The target is a ribosomal protein bS18-alanine N-acetyltransferase from Ezakiella, possibly a single domain of it. The binding site spanned several strands, rich in glutamates and hydrophobic side chains, and the loops beside them.

Target sequence: MNLRTLEKNDVHWVGKIASEIFHTDDVESFFKNENYKIIGIENVAFAIFQFVAGEAEIIYIAVRDEFRRQGIGGKMLEYFIENFKPESIFLEVRDSNINAQKMYKKYNFKNIGMRKGYYEGGENALLMEWKIC

Starting binder: MDILERWYKRRIKRLEEKLERLKAEGGARSASEAEAIARILANVKIQYAYYLLGEVPPRKPYAAQN

Computed backbone of the complex, before any changes:
């Protein structure tokens, strides 16, 4: 599987995965804005980061169901850190998403807080941060 | 002060310092990055204000997806 930085001609397959997993109908805008970096494995997985002057935030990180639990999410984090060299990475994740939380902790993300009732249905958002030092 | 309040204060300070450095550097790239950092800083300050009021900030368009 070839993990790479994605470009505008990847919008269609990224949009298909985003629709399947996140029920979103607009990923094209991220490809048009230089403040976002998009990486992935064609038809398998993608991640979208906001990245400006060393400051990063995870917008989406998605792996299709049939490819999960093969460490692909972690490989995308490694790729981003190695190739873009962020100073920090911030994220918000559902309190119930235990697998994603375990992956982030494995990659040295720290719990920095919680937004109570942030998601639909009143579910909390766990806030996590990775810093280079 | 709790962990999240300390984090907001540190993040705001870091972004303010970065914005100052980018403005001082000059040039088209640094100016573009300064504008983007200024927008990020404004958003973090808004989130911090909601936190201090004990309120939930407006959901980002993509935040419901995690």
């Amino acid at each position: 599987m070839n993990l790479r930085t994605l470009e505008k001609n990847d919008v269609h397959w990224v949009g298909k995965i985003a629709s399947e997993i996140f029920h979103t109908d607009d990923v094209e805008s991220f490809f048009k804005n230089e403040n976002y970096k998009i990486i992935g494995i064609e038809n398998v997985a993608f991640a979208i980061f906001q990245f400006v002057a060393g400051e990063a935030e995870i917008i989406y990180i998605a792996v299709r169901d049939e490819f999960r639990r093969q460490g692909i999410g972690g490989k995308m984090l490694e790729y981003f850190i190695e190739n873009f060299k962020p100073e920090s990475i911030f994220l918000e994740v559902r309190d119930s998403n235990i697998n994603a939380q375990k992956m982030y902790k494995k990659y040295n993300f720290k719990n920095i807080g919680m937004r109570k009732g942030y998601y639909e249905g009143g579910e909390n958002a766990l806030l996590m941060e990775w810093k280079i030092c | 002060m709790d962990i999240l309040e300390r984090w907001y204060k540190r993040r705001i300070k870091r972004l303010e310092e970065k914005l100052e450095r980018l403005k001082a550097e000059g040039g088209a790239r640094s100016a573009s990055e300064a504008e983007a950092i200024a927008r990020i800083l404004a958003n973090v300050k808004i989130q911090y204000a909601y936190y201090l009021l004990g309120e939930v900030p407006p959901r980002k368009p993509y935040a419901a997806q995690n």

This 66-residue minibinder laid two helices against the target, followed by a long tail. All structures and binding changes here were computed by a model, with nothing measured at the bench. Each variant carried swaps in the binder and was compared with the baseline, the best design up to that point.

## Variant 1: positions 4 and 8

Leucine 4 to tyrosine and tyrosine 8 to leucine left the modelled interface essentially unchanged. In the first helix, Tyr4 still rested against the target's Gly113 and Leu127, and it gained the hydrogen bond to target Arg115 that position 8 gave up. One change may have offset the other. Neither was kept.

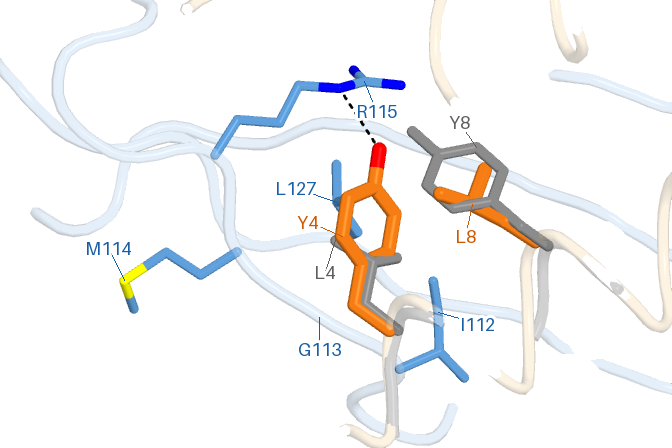
Leucine 4 to tyrosine and tyrosine 8 to leucine near target Gly113, Arg115 and Leu127, with old side chains gray, new ones orange and target residues blue. Here and below, any dashes link polar atoms that lie close in one sampled model; the text goes by what most predictions agree on, which may be fewer bonds.

## Variant 2: positions 33 and 56

Glutamate 33 to glutamine with valine 56 to threonine was expected to help, and became the baseline. Gln33, in the second helix, kept contact with target Val52 but left Ala53. In the tail, Thr56 stayed against target Tyr118 and added a hydrogen bond to the Lys116 backbone. Threonine offers valine's shape plus a hydroxyl, a plausible advantage, though neither swap was tested alone.

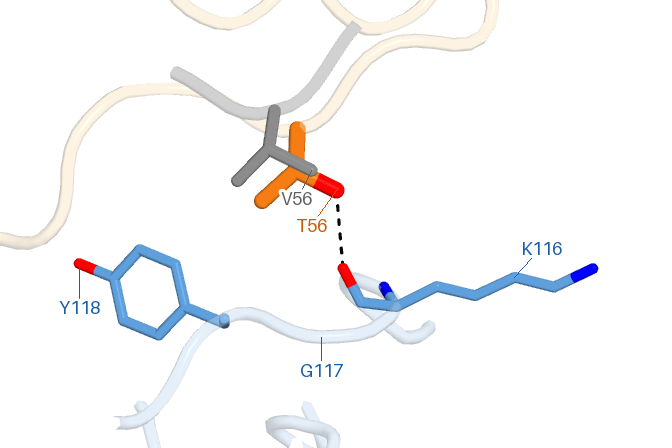
Valine 56 to threonine beside target Lys116, Gly117 and Tyr118.

## Variant 3: positions 14, 15, 47 and 60

Arginine 14 to lysine, leucine 15 to arginine, glutamine 47 to valine and lysine 60 to glutamate were together computed to be unfavorable. Lys14 and Arg15 found acidic partners, but Val47 could not keep the hydrogen bond to target Arg115. Glu60 lost the salt bridges to target Glu57 and Glu92, and placing an acid near acids probably contributed.

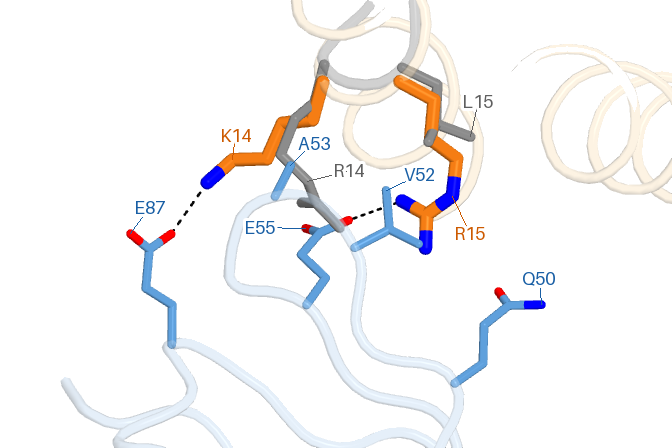
Arginine 14 to lysine and leucine 15 to arginine near target Val52, Glu55 and Glu87, with the old binder overlaid on the new pose.

## Variant 4: positions 40 and 59

With isoleucine 40 to tyrosine and arginine 59 to tyrosine, the modelled interface deteriorated sharply. Tyr40 hydrogen-bonded to target Glu57 but gave up isoleucine's hydrophobic contact with Val52. Tyr59 lay against target Tyr118 and Tyr119, as arginine had. The rings may have fitted poorly, but the contacts hardly explained so large a drop.

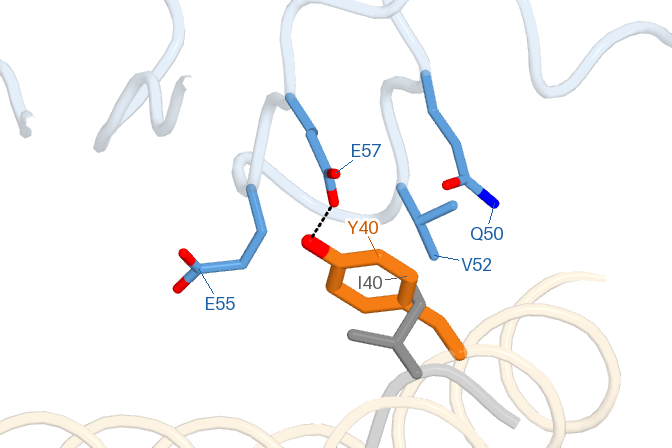
Isoleucine 40 to tyrosine among target Gln50, Val52, Glu55 and Glu57.

## Variant 5: positions 11 and 32

Arginine 11 to lysine plus serine 32 to arginine made the design more likely to bind, by the model, and both were carried forward. Lys11 preserved the salt bridge to target Glu55. Where serine had only grazed target Glu34, the longer, positive Arg32 lay against it and formed a salt bridge, the likelier source of the gain.

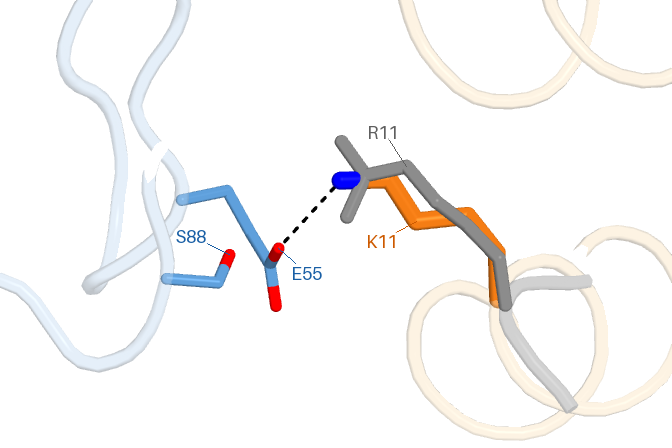
Arginine 11 to lysine near target Glu55 and Ser88.

## Variant 6: positions 14, 18, 62 and 65

Arginine 14 to proline, lysine 18 to valine, tyrosine 62 to arginine and glutamine 65 to glutamate were expected to hurt badly. Positions 14 and 18 lost their salt bridges with target Glu55, and proline also tends to disrupt helices. In the tail, Arg62 loosened from target Ile59 and Tyr60, and Glu65 from Phe22. The whole binder shifted.

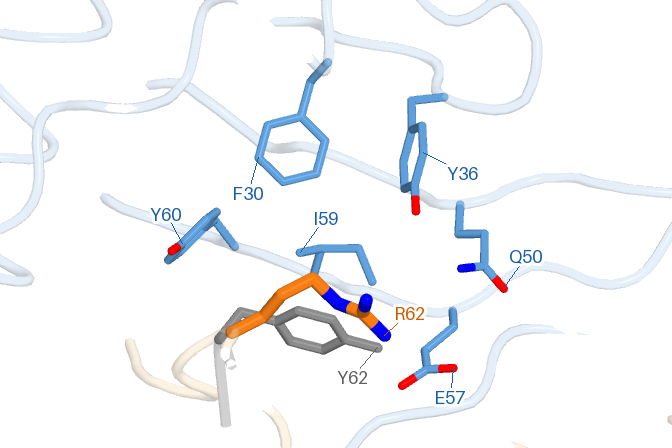
Tyrosine 62 to arginine near target Phe30, Glu57, Ile59 and Tyr60.

## Variant 7: positions 64 and 66

Alanine 64 to glycine and asparagine 66 to proline were computed to be roughly neutral, and were not kept. Gly64 lost a backbone hydrogen bond to target Arg94, while Pro66 sat as loosely as asparagine had. These end-of-tail contacts seemed to contribute little.

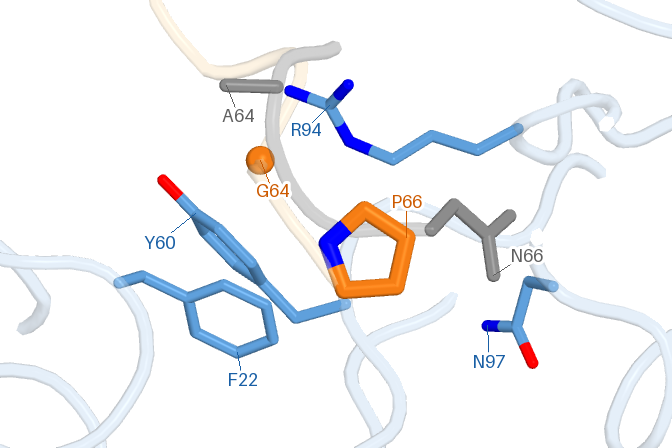
Alanine 64 to glycine and asparagine 66 to proline near target Phe22, Arg94 and Asn97, with the old binder overlaid.

## Variant 8: positions 14, 18, 60 and 66

The modelled interface deteriorated with arginine 14 to glutamine, lysine 18 to arginine, lysine 60 to asparagine and asparagine 66 to leucine. Arg18 retained its salt bridges, and Leu66 settled against target Ile61 and Ala62. However, neutral Gln14 released target Glu55, and Asn60 released Glu57 and Glu92. The lost charge pairing probably outweighed the new packing.

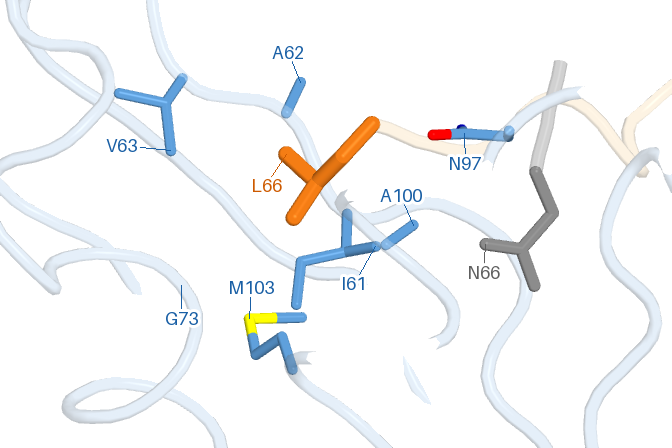
Asparagine 66 to leucine near target Ile61, Ala62 and Asn97, with the old binder overlaid.

## Variant 9: positions 65 and 66

After glutamine 65 to isoleucine and asparagine 66 to lysine, the design was about as likely to bind, by the model. Ile65 only brushed target Phe22, which glutamine had leaned on, and Lys66 found no firm partner. The baseline stood.

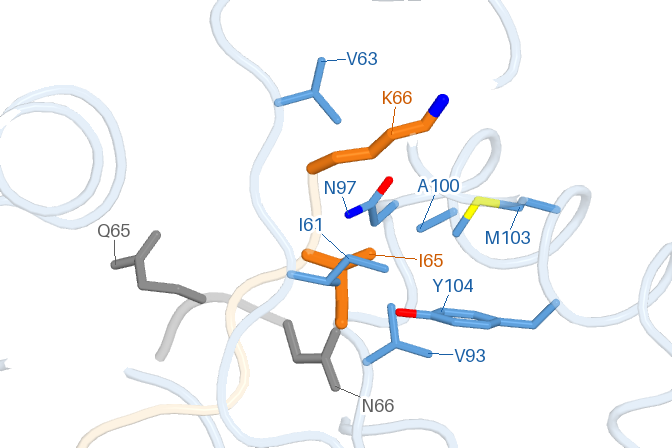
Glutamine 65 to isoleucine and asparagine 66 to lysine near target Ile61, Val63 and Asn97, with the old binder overlaid.

## Variant 10: positions 8, 56, 59 and 65

Tyrosine 8 to glutamate, threonine 56 to aspartate, arginine 59 to lysine and glutamine 65 to valine were computed to be strongly unfavorable. Glu8 paired with target Arg115, and Val65 moved from Phe22 to Ile61 and Tyr104. But Asp56 lost its hold on target Lys116 and Tyr118, Lys59 left Tyr119 and Glu120, and the binder shifted. A weaker grip on that tyrosine-bearing loop may have been responsible.

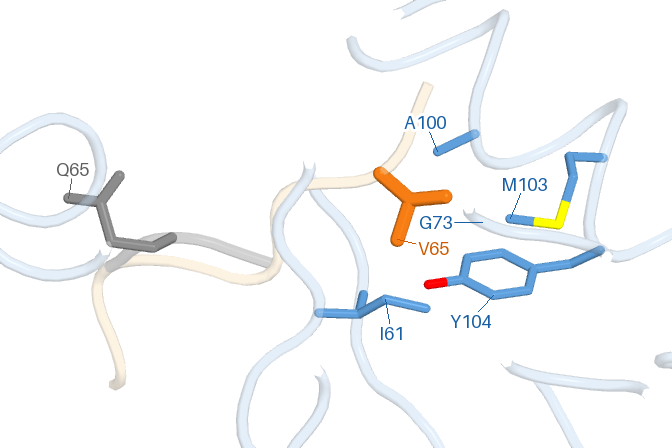
Glutamine 65 to valine near target Ile61 and Tyr104, with the old binder overlaid.

## Variant 11: positions 59 and 66

Arginine 59 to methionine with asparagine 66 to tyrosine was expected to make little difference, and was not adopted. Met59 lay along target Tyr118 and Tyr119 without reaching Glu120, and Tyr66 stayed loosely placed. Positive charge at 59 therefore appeared dispensable.

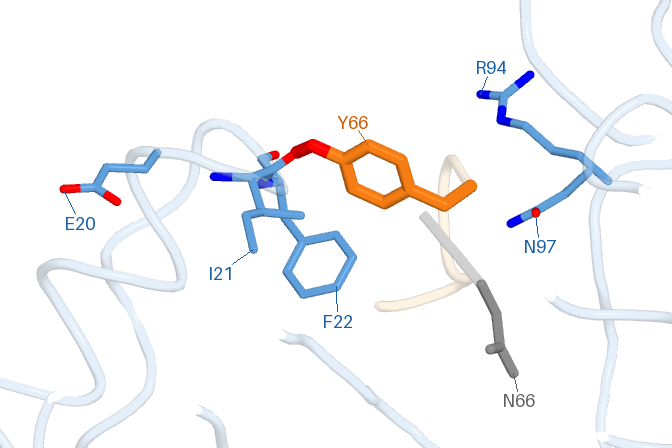
Asparagine 66 to tyrosine near target Phe22 and Asn97, with the old binder overlaid.

## Variant 12: positions 4 and 63

Leucine 4 to aspartate and alanine 63 to glycine left the design less likely to bind, by the model. Asp4 abandoned target Gly113 and Leu127, a nonpolar patch ill suited to a short, charged side chain. Gly63 lacked the methyl group to rest on target Tyr118. Either loss could have mattered.

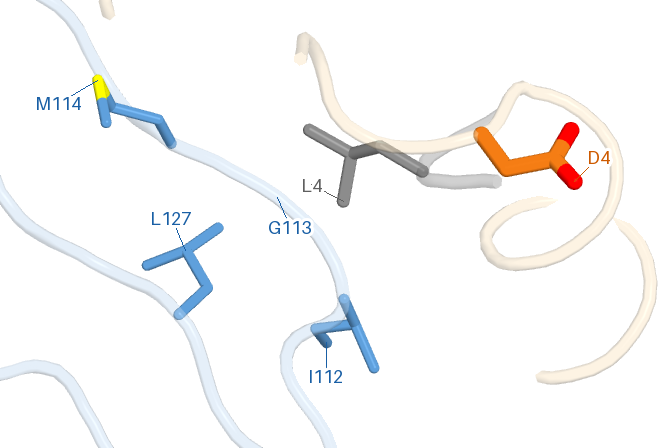
Leucine 4 to aspartate near target Ile112, Gly113 and Leu127.

## Variant 13: positions 8 and 66

Tyrosine 8 to aspartate and asparagine 66 to histidine were expected to hurt. His66 nestled among target Ile61, Val93 and Tyr104, but Asp8 lost the hydrogen bond to target Arg115, and binder Lys11 let go of Glu55. Since leucine at 8 had been tolerated alongside Tyr4, tyrosine itself seemed less important than avoiding an acid or keeping that bond.

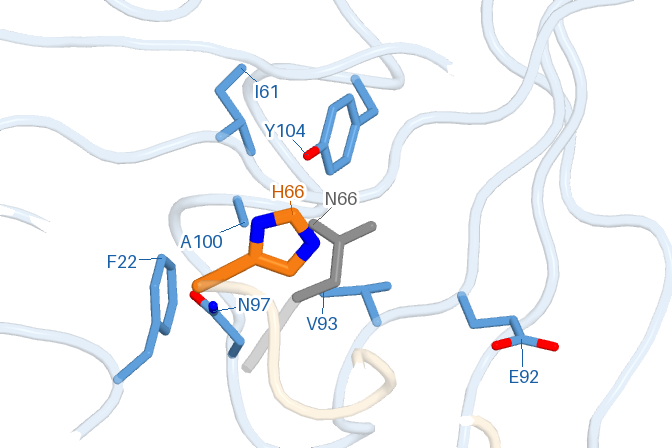
Asparagine 66 to histidine among target Ile61, Val93 and Tyr104.

## Variant 14: positions 2, 60, 64 and 65

With aspartate 2 to serine, lysine 60 to arginine, alanine 64 to glycine and glutamine 65 to arginine, the modelled interface improved, giving a new baseline. Position 2 still had no stable partner, Gly64 lost its bond to target Arg94, and Arg60 maintained the salt bridges to target Glu57 and Glu92. Arg65 stretched across target Phe22, Thr24 and Tyr60, paired with Asp26, and hydrogen-bonded to Tyr60 and the Ile61 backbone. Its length and charge probably helped, though it was not tested alone.

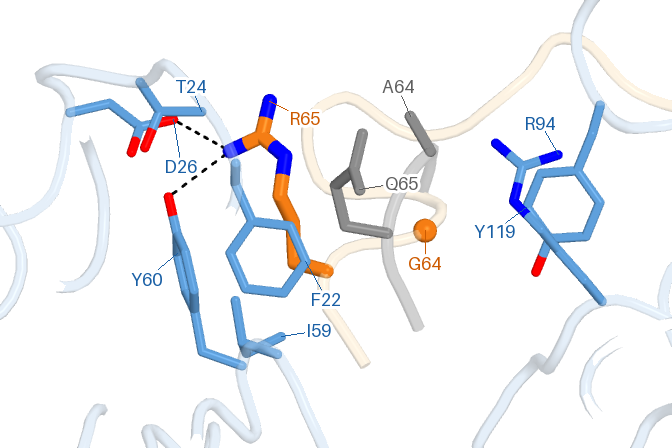
Glutamine 65 to arginine and alanine 64 to glycine near target Phe22, Thr24, Asp26 and Tyr60.

## Variant 15: positions 18 and 59

Lysine 18 to alanine with arginine 59 to tyrosine made binding far less likely, by the model. Ala18 could reach neither target Glu55 and Glu87 nor the Ala53 backbone. Tyr59 kept target Tyr118 and Tyr119 but lost Glu120. The binder shifted and its Trp7 left target Glu129, suggesting that Lys18 had helped position the first helix.

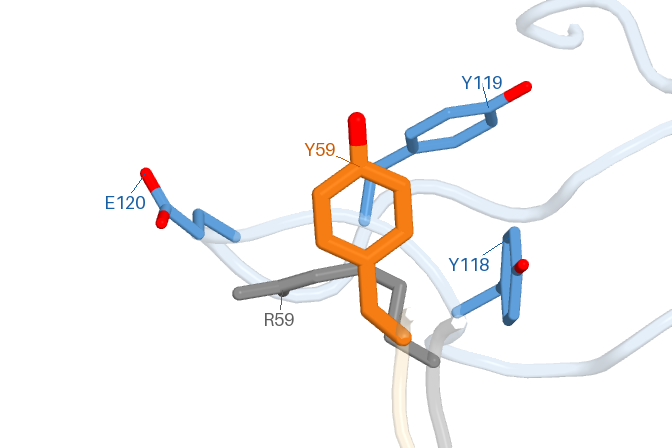
Arginine 59 to tyrosine beside target Tyr118, Tyr119 and Glu120.

## Variant 16: positions 15 and 57

Leucine 15 to arginine and proline 57 to phenylalanine were computed to be highly unfavorable. Arg15 gained a salt bridge to target Glu55 while binder Arg14 lost its own. Phe57 touched target Arg115 as proline had. Losing proline's rigidity may have unsettled the tail, but the contacts gave no clear explanation.

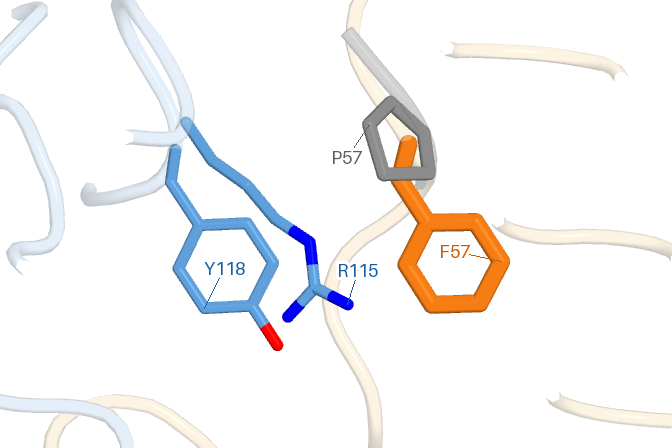
Proline 57 to phenylalanine near target Arg115 and Tyr118.

## Variant 17: positions 15 and 18

The modelled interface deteriorated with leucine 15 to tryptophan and lysine 18 to arginine. Arg18 kept its salt bridges but lost the hydrogen bond to target Ala53. Trp15 spread from target Glu55 onto Val52 and Ala53, while binder Ala36 and Ile37 lost contacts there. The large ring may have crowded out the second helix.

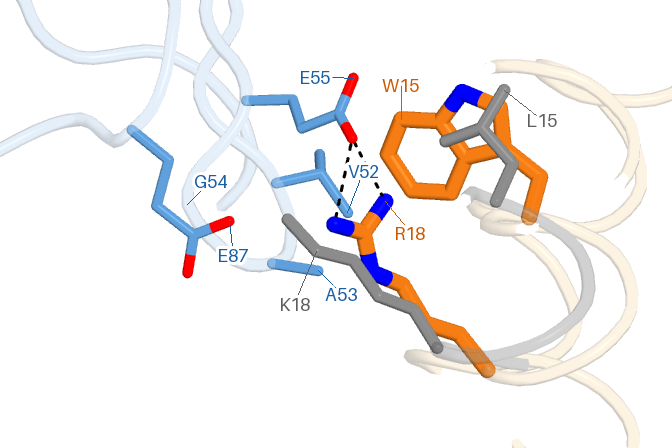
Leucine 15 to tryptophan and lysine 18 to arginine near target Val52, Ala53, Glu55 and Glu87.

## What the predictions favored

The best design was variant 14, which also carried the swaps from variants 2 and 5. Its modelled interface was far better than the starting one and was predicted with confidence.

Final binder: MSILERWYKRKIKRLEEKLERLKAEGGARSARQAEAIARILANVKIQYAYYLLGETPPRRPYAGRN

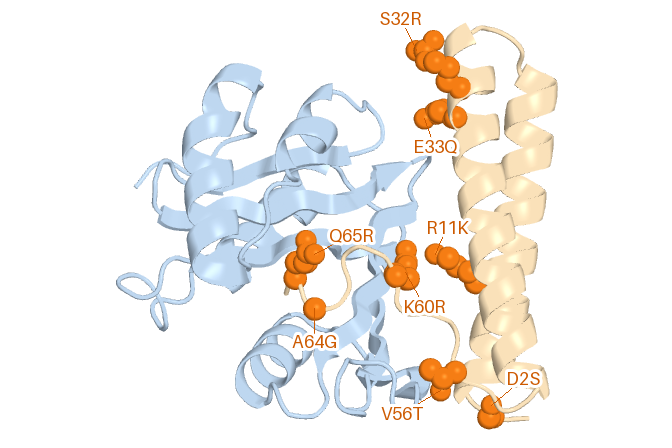
The final complex, with the target pale blue, the binder pale orange and side chains that differ from the start as orange spheres.

Because swaps came in groups, individual preferences remained inferences. The predictions favored positive side chains facing the target's acids: binder positions 11, 14 and 18 around Glu55, 32 at Glu34, 60 at Glu57 and Glu92, and 65 at Asp26.

They also favored retaining the hydrophobic contacts: binder Leu4 on target Leu127, Trp7 on Phe90 and Ile112, and Ala36, Ile37 and Ile40 on Val52, with Leu15 nearby. Along the target's loop from Arg115 to Tyr119, they favored binder Thr56, Pro57, Ala63 and either arginine or methionine at 59. Position 66 tolerated several residues, but tighter packing there never accompanied a predicted gain.

The changes to avoid, by the model, were acids at binder positions 4, 8, 56 or 60, larger residues at 15, rings at 40 or 59, and loss of positive charge at 14, 18 or 60.